Client: The target is the ADF-H domain-containing protein from Stichopus japonicus.

Target sequence: MGPMPVSGISVTDDLIEAYNAMKKGKKTHYIKYAIENEALIIKETKTIDDEFDIKTDIPGIFDTEECCYVVLDLKWGSDSSGNKQKLVFISWAPDNAKVKAKMLHSSSDELLKSKLEGLGAKVQANDASEVTYEAVLEAAKQYMTSK

Starting minibinder: TKKEKEIIKRIKKKMKFFRRKFRRRAKKKEKVIKKIFKKMIKRAGNPEDRKILRIEYRLRIRRIRRRIRKFKKQMIKEIRKQIKKMMRELRKQR

In silico complex, binder last:
Amino acid sequence: MGPMPVSGISVTDDLIEAYNAMKKGKKTHYIKYAIENEALIIKETKTIDDEFDIKTDIPGIFDTEECCYVVLDLKWGSDSSGNKQKLVFISWAPDNAKVKAKMLHSSSDELLKSKLEGLGAKVQANDASEVTYEAVLEAAKQYMTSK
Amino acid sequence: TKKEKEIIKRIKKKMKFFRRKFRRRAKKKEKVIKKIFKKMIKRAGNPEDRKILRIEYRLRIRRIRRRIRKFKKQMIKEIRKQIKKMMRELRKQR
């Protein structure tokens, strides 16, 4: 069952449409969502036309004082080991964010995730050591998507 | 008053909900970290690497537990502040 009373923040169709386009088109590295002025918005979209090195640039997505949510197109492997891919949902609630922001973020987390079908892994992160490429990759490999 | 008691009850319920939610998150994260480190230790090629990994594991668990204690303290302070503010506002309306 989801969280207690909703924050009043809704997931608008444009947020879901951006995710579905990312899922279908394979042209998006990540989408960053955040709550601003009590509304859930897209803060940033990084596409294959933009400069993005997944092995070094993941920590830079995340502000140490502000909560956000990121859907990341994580790819790994090789021709010999098999190329693998997952859409990874990263719920970022850093230690230095305000308590009220963390509470609001946690309340909207479940609702947003429920509207994003086809996520391959879900990761909750609080500090920079959890959002390196290696940390995200290992967390995604350990994630169980059992029904 | 009855109005004041209802407001405090609502705030306490909200506090209990978030404390429980964040505690469950912390426990889930501890389980994930345990699985990751167990796998890394099993694959380590020598005893010294295994020793370093066990130390790192303990430090990560300690960090998670400290974070939850800090969050609890900060939330209690914020809720007391909200109650104090609401009581001030209610007295002004009298």

Consultant: Every structure and outcome here is computed, with designs judged at their predicted interface rather than measured.

Client: What happens in the trial of F22E, M75F and Q82N?

Consultant: The trio comes out behind in the prediction. Binder F22 lies against target K102 and S106, whereas E22 only hydrogen-bonds to S106. F75 adds target V99 to its M103 contact, and N82 loses a faint touch on K100. Losing the ring at 22 may cost something, but no mutation is isolated.

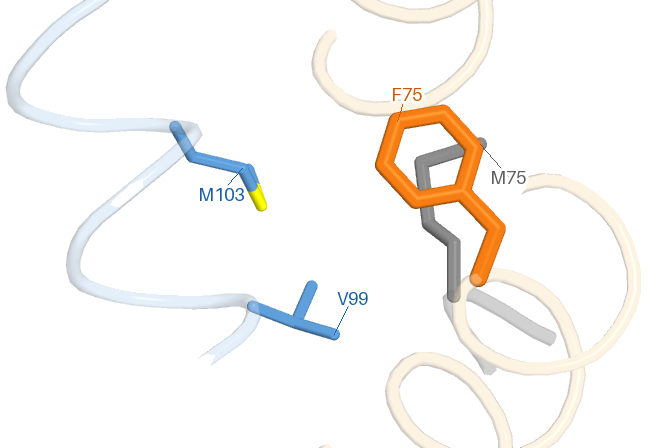
M75F beside target V99 and M103, with the old side chain gray, the new one orange and target residues blue. Here and below, any dashes link polar atoms that lie close in one sampled model; some don't hold up in repeat predictions, and the text doesn't count them.

Client: And R25P, in the binder's first helix?

Consultant: It falls behind the parent sequence, our best design so far. R25 forms a salt bridge with target D109 and rests against Q124. Proline keeps neither contact and may also strain the helix.

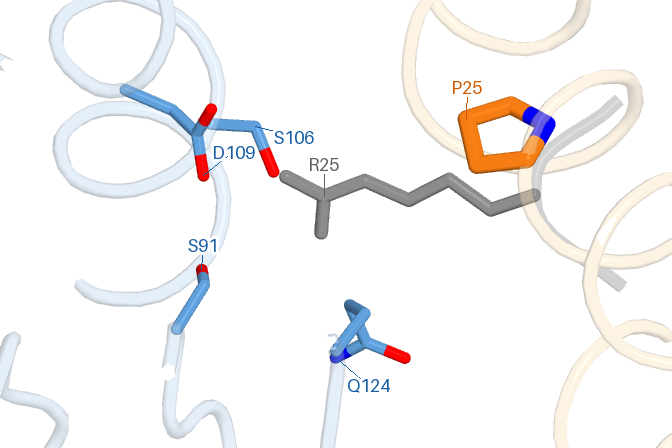
R25P with target S106, D109 and Q124.

Client: What about Q82E, in the second helix?

Consultant: The prediction puts it ahead, and it enters the parent sequence. Q82 only grazes target K100, and E82 has no steady contact in this model, so contacts don't explain the gain. Attraction to the lysine is only a possibility.

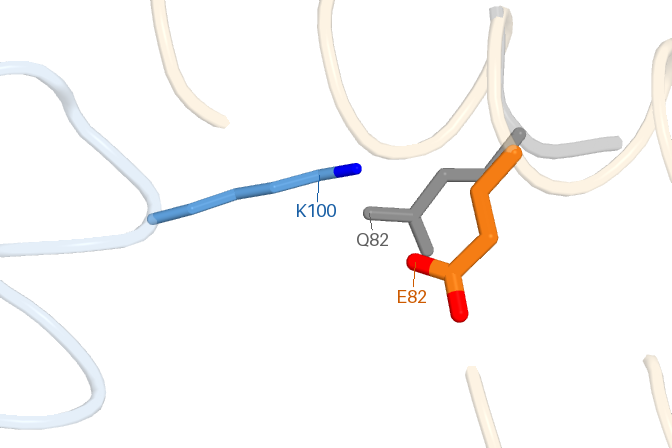
Q82E near target K100.

Client: How does K14D fare?

Consultant: It comes out ahead and is carried forward. Binder position 14 moves from target M103 to M4 and V6, while binder I11, F17 and F18 gain contacts with P3, V6 and P5, respectively. The shorter side chain may let the first helix settle against the target's N-terminal loop.

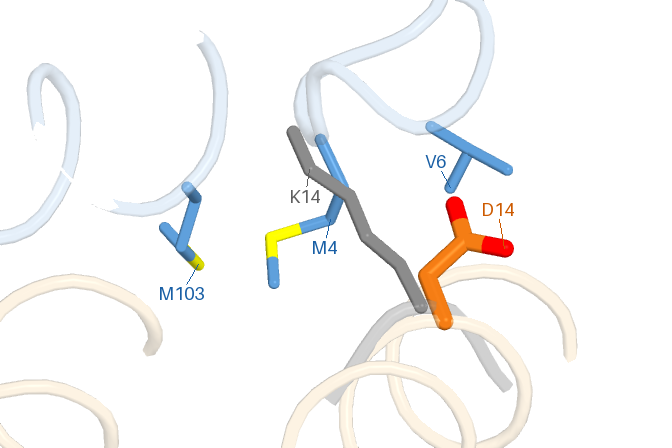
K14D with target M4, V6 and M103.

Client: What does E78R do?

Consultant: It lands far behind in the prediction. Both side chains lie against target V99 and K100, but arginine brings a positive charge close to that lysine. Repulsion is a likely cause, and the binder's new contacts with target P5 and V6 disappear too.

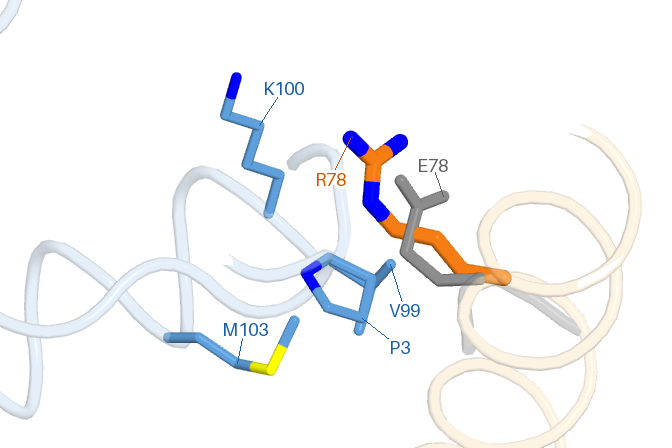
E78R with target V99, K100 and M103.

Client: And R25E?

Consultant: The parent sequence stays ahead. Binder R25 touches target S106 and pairs with D109. Glutamate replaces that pairing with two neighboring negative charges, which presumably repel.

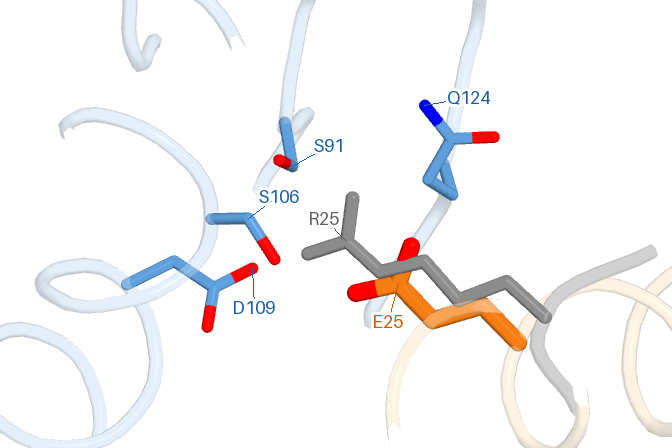
R25E near target S106 and D109.

Client: What comes of K39R?

Consultant: The two designs come out about level, so K39 stays. The binder's lysine only brushes target Q142, while arginine forms a salt bridge with E138. Binder K29 meanwhile loses contact with target E130, perhaps offsetting the new pair.

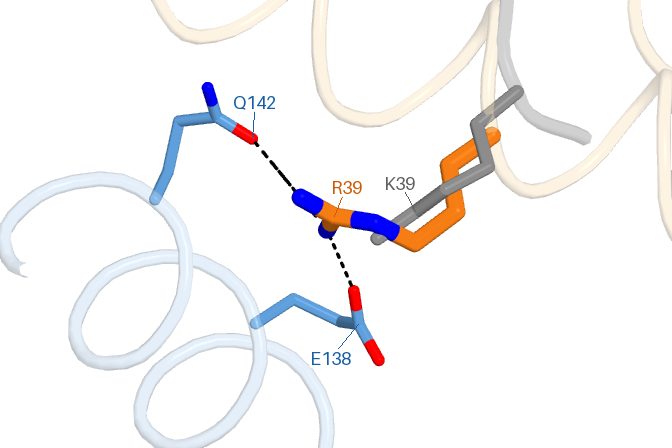
K39R with target E138 and Q142.

Client: How about R25H?

Consultant: Histidine comes out behind. Shorter and mostly uncharged, it loses the salt bridge to target D109 and scarcely reaches S106. All three replacements at binder position 25 lose that bridge, suggesting that a long, positive side chain matters here.

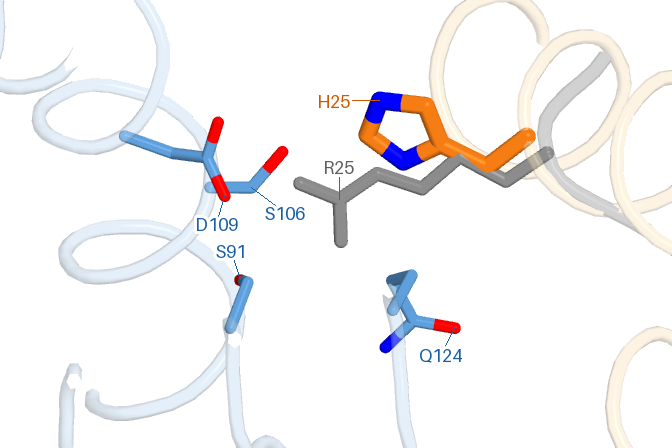
R25H beside target S106 and D109.

Client: Where does E82Y end up?

Consultant: Roughly even, and E82 is retained. In the current parent sequence's model, binder E82 touches target P3 and does pair with K100. Tyrosine gives up the salt bridge and lies against G2 and P3, while binder M75 gains target M4. Packing may compensate for the lost charge.

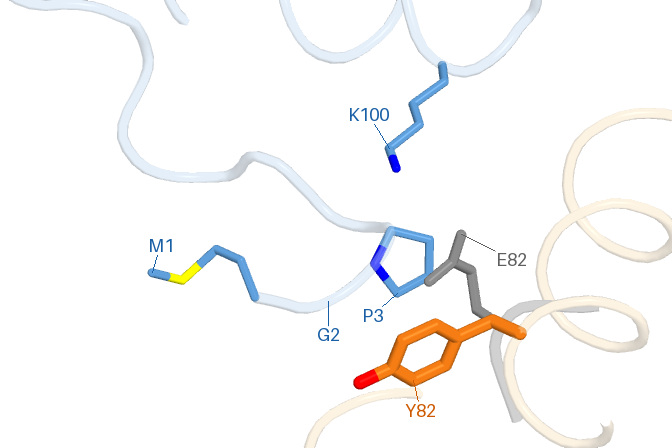
E82Y with target G2, P3 and K100.

Client: What about K35D, R63H and Q74T together?

Consultant: The prediction places them far behind. Binder position 35 loses target Q142, position 63 trades its salt bridge with D127 for a hydrogen bond, and position 74 nearly lets go of V99. The binder also shifts, shedding contacts with target P3, P5 and V6. All three side chains get shorter, but their effects can't be separated.

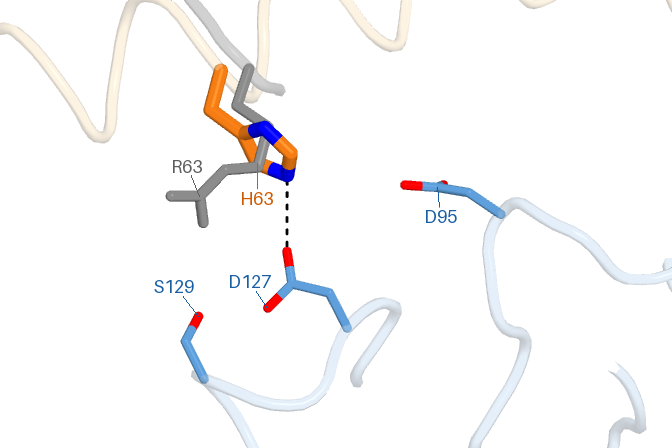
R63H with target D95, D127 and S129.

Client: And R63E, R67Y and E89M?

Consultant: They come out about level and are not kept. Binder E63 puts a like charge beside target D127. Y67 loses arginine's salt bridges to target D95 and D127, but hydrogen-bonds to N126 and the A93 backbone and packs against D95 and K102. Position 89 has no steady contact either way. New salt bridges, from binder R60 to target E130 and binder R66 to target D95, may help balance the losses.

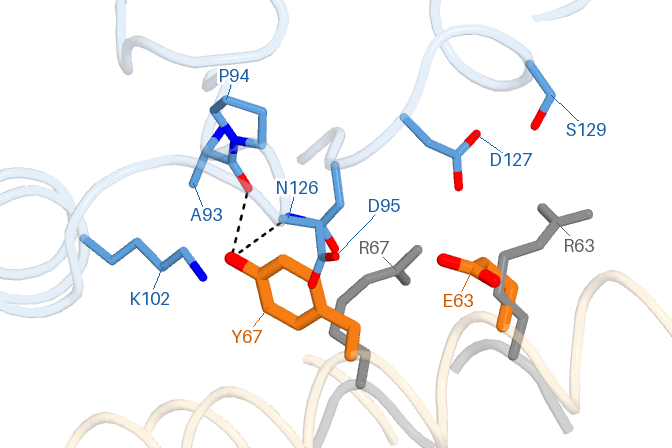
R67Y and R63E with target A93, D95, K102, N126 and D127.

Client: How do R10M, F17Q and K39R do?

Consultant: This set comes out behind. Binder M10 gains target P3, Q17 loses the ring's contact with V6, and R39 touches Q142 and hydrogen-bonds to the E138 backbone. Since K39R alone is neutral, suspicion falls on the other two, plausibly the loss of nonpolar packing at 17.

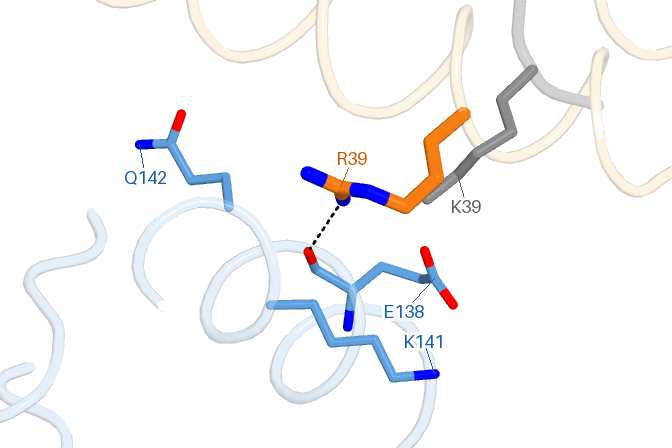
K39R with target E138, K141 and Q142.

Client: What does the prediction say about E89Q?

Consultant: It shows essentially no change, so E89 remains. Neither side chain makes steady contact with the target, which probably explains why removing the charge matters so little.

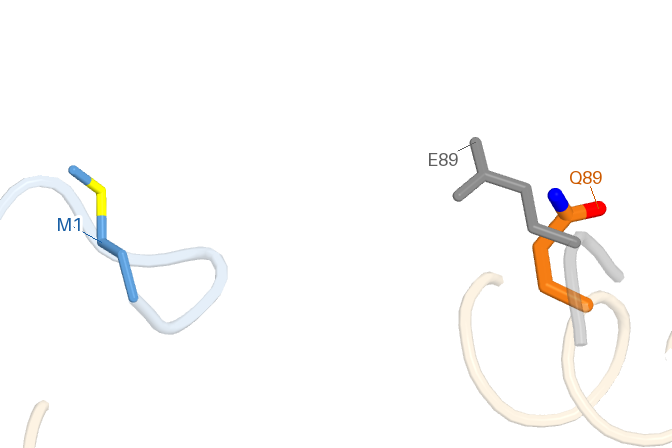
E89Q with target M1.

Client: And R67K?

Consultant: Lysine trails the parent sequence. It keeps the salt bridges to target D95 and D127 but loses contact with N126, and binder F71 loses target M103. Charge alone seems insufficient. Arginine and the earlier tyrosine both reach N126, so a broad, flat group may help.

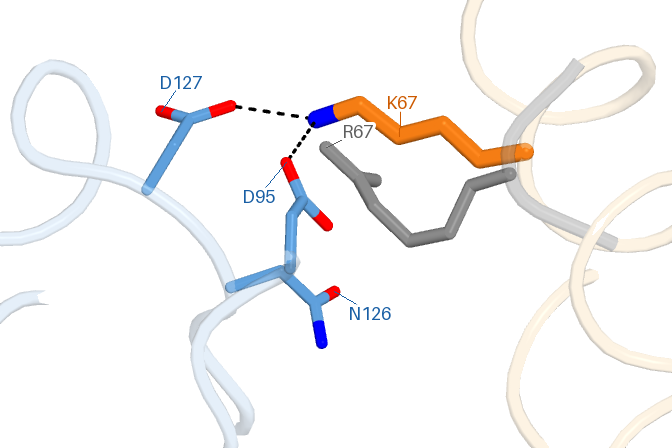
R67K with target D95, N126 and D127.

Client: What happens with F18R?

Consultant: It comes out far behind, and the prediction cannot place the binder reliably. Binder F18 nestles among target M4, P5, V6 and M103. That nonpolar patch probably suits an aromatic ring much better than a charge that needs water or a partner.

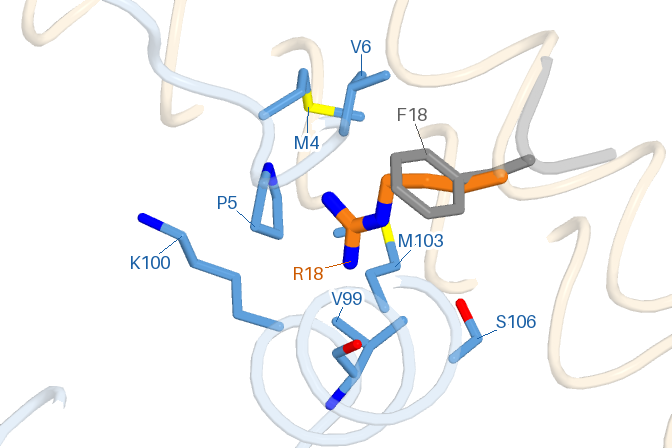
F18R laid onto the earlier design's pose, with target M4, P5, V6 and M103.

Client: How does F71Q compare?

Consultant: The prediction leaves it far behind. Binder F71 covers target V99 and M103, whereas glutamine hydrogen-bonds to D95 and N126. The binder moves and loses contacts with target P5 and V6. The new polar bonds apparently cannot replace the hydrophobic packing.

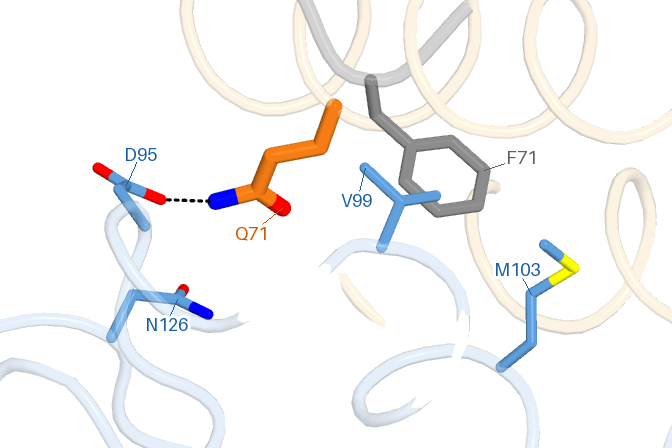
F71Q with target D95, V99, M103 and N126.

Client: What about V32F, I79L and M86T?

Consultant: Together they come out ahead and join the parent sequence. Binder V32 has no steady contact, but F32 reaches A139, Q142 and Y143 on a target helix. L79 and T86 give up contacts with target M4 and P3, respectively, while binder M15 gains M4 and M103. The larger ring is a plausible contributor, though nothing isolates it.

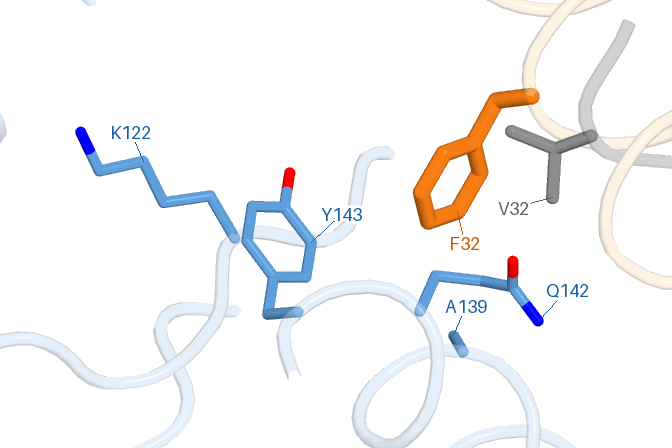
V32F with target A139, Q142 and Y143.

Client: Which design is best overall?

Consultant: The one carrying K14D, V32F, I79L, Q82E and M86T. It comes out far ahead of the start, with a confidently predicted interface.

Final sequence: TKKEKEIIKRIKKDMKFFRRKFRRRAKKKEKFIKKIFKKMIKRAGNPEDRKILRIEYRLRIRRIRRRIRKFKKQMIKELRKEIKKTMRELRKQR

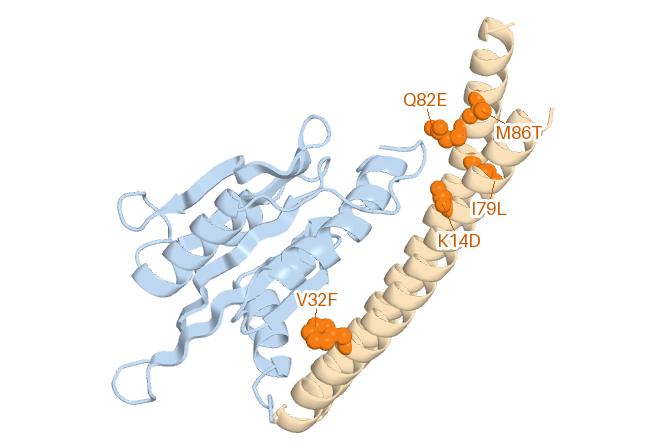
The final complex, with the target pale blue, the binder pale orange and side chains that differ from the start as orange spheres.

Client: So what does this target want from a binder?

Consultant: The predictions favor a hydrophobic core, with binder F18 against target M4, P5, V6 and M103, and binder F71 against target V99. Aspartate does better than lysine at binder position 14, beside the N-terminal loop. Binder F17, F22 and F32 add aromatic packing, though they are changed only alongside other mutations.

Around that core, the predictions favor matched charges: binder R25 at target D109, binder R67 at target D95 and D127, and binder E78 near target K100. Position 82 accepts glutamate or tyrosine, while 39 and 89 tolerate the substitutions tried.

They argue against a charge at binder position 18, a polar replacement at 71, a positive charge at 78, lysine at 67, and any change at 25 that gives up the salt bridge.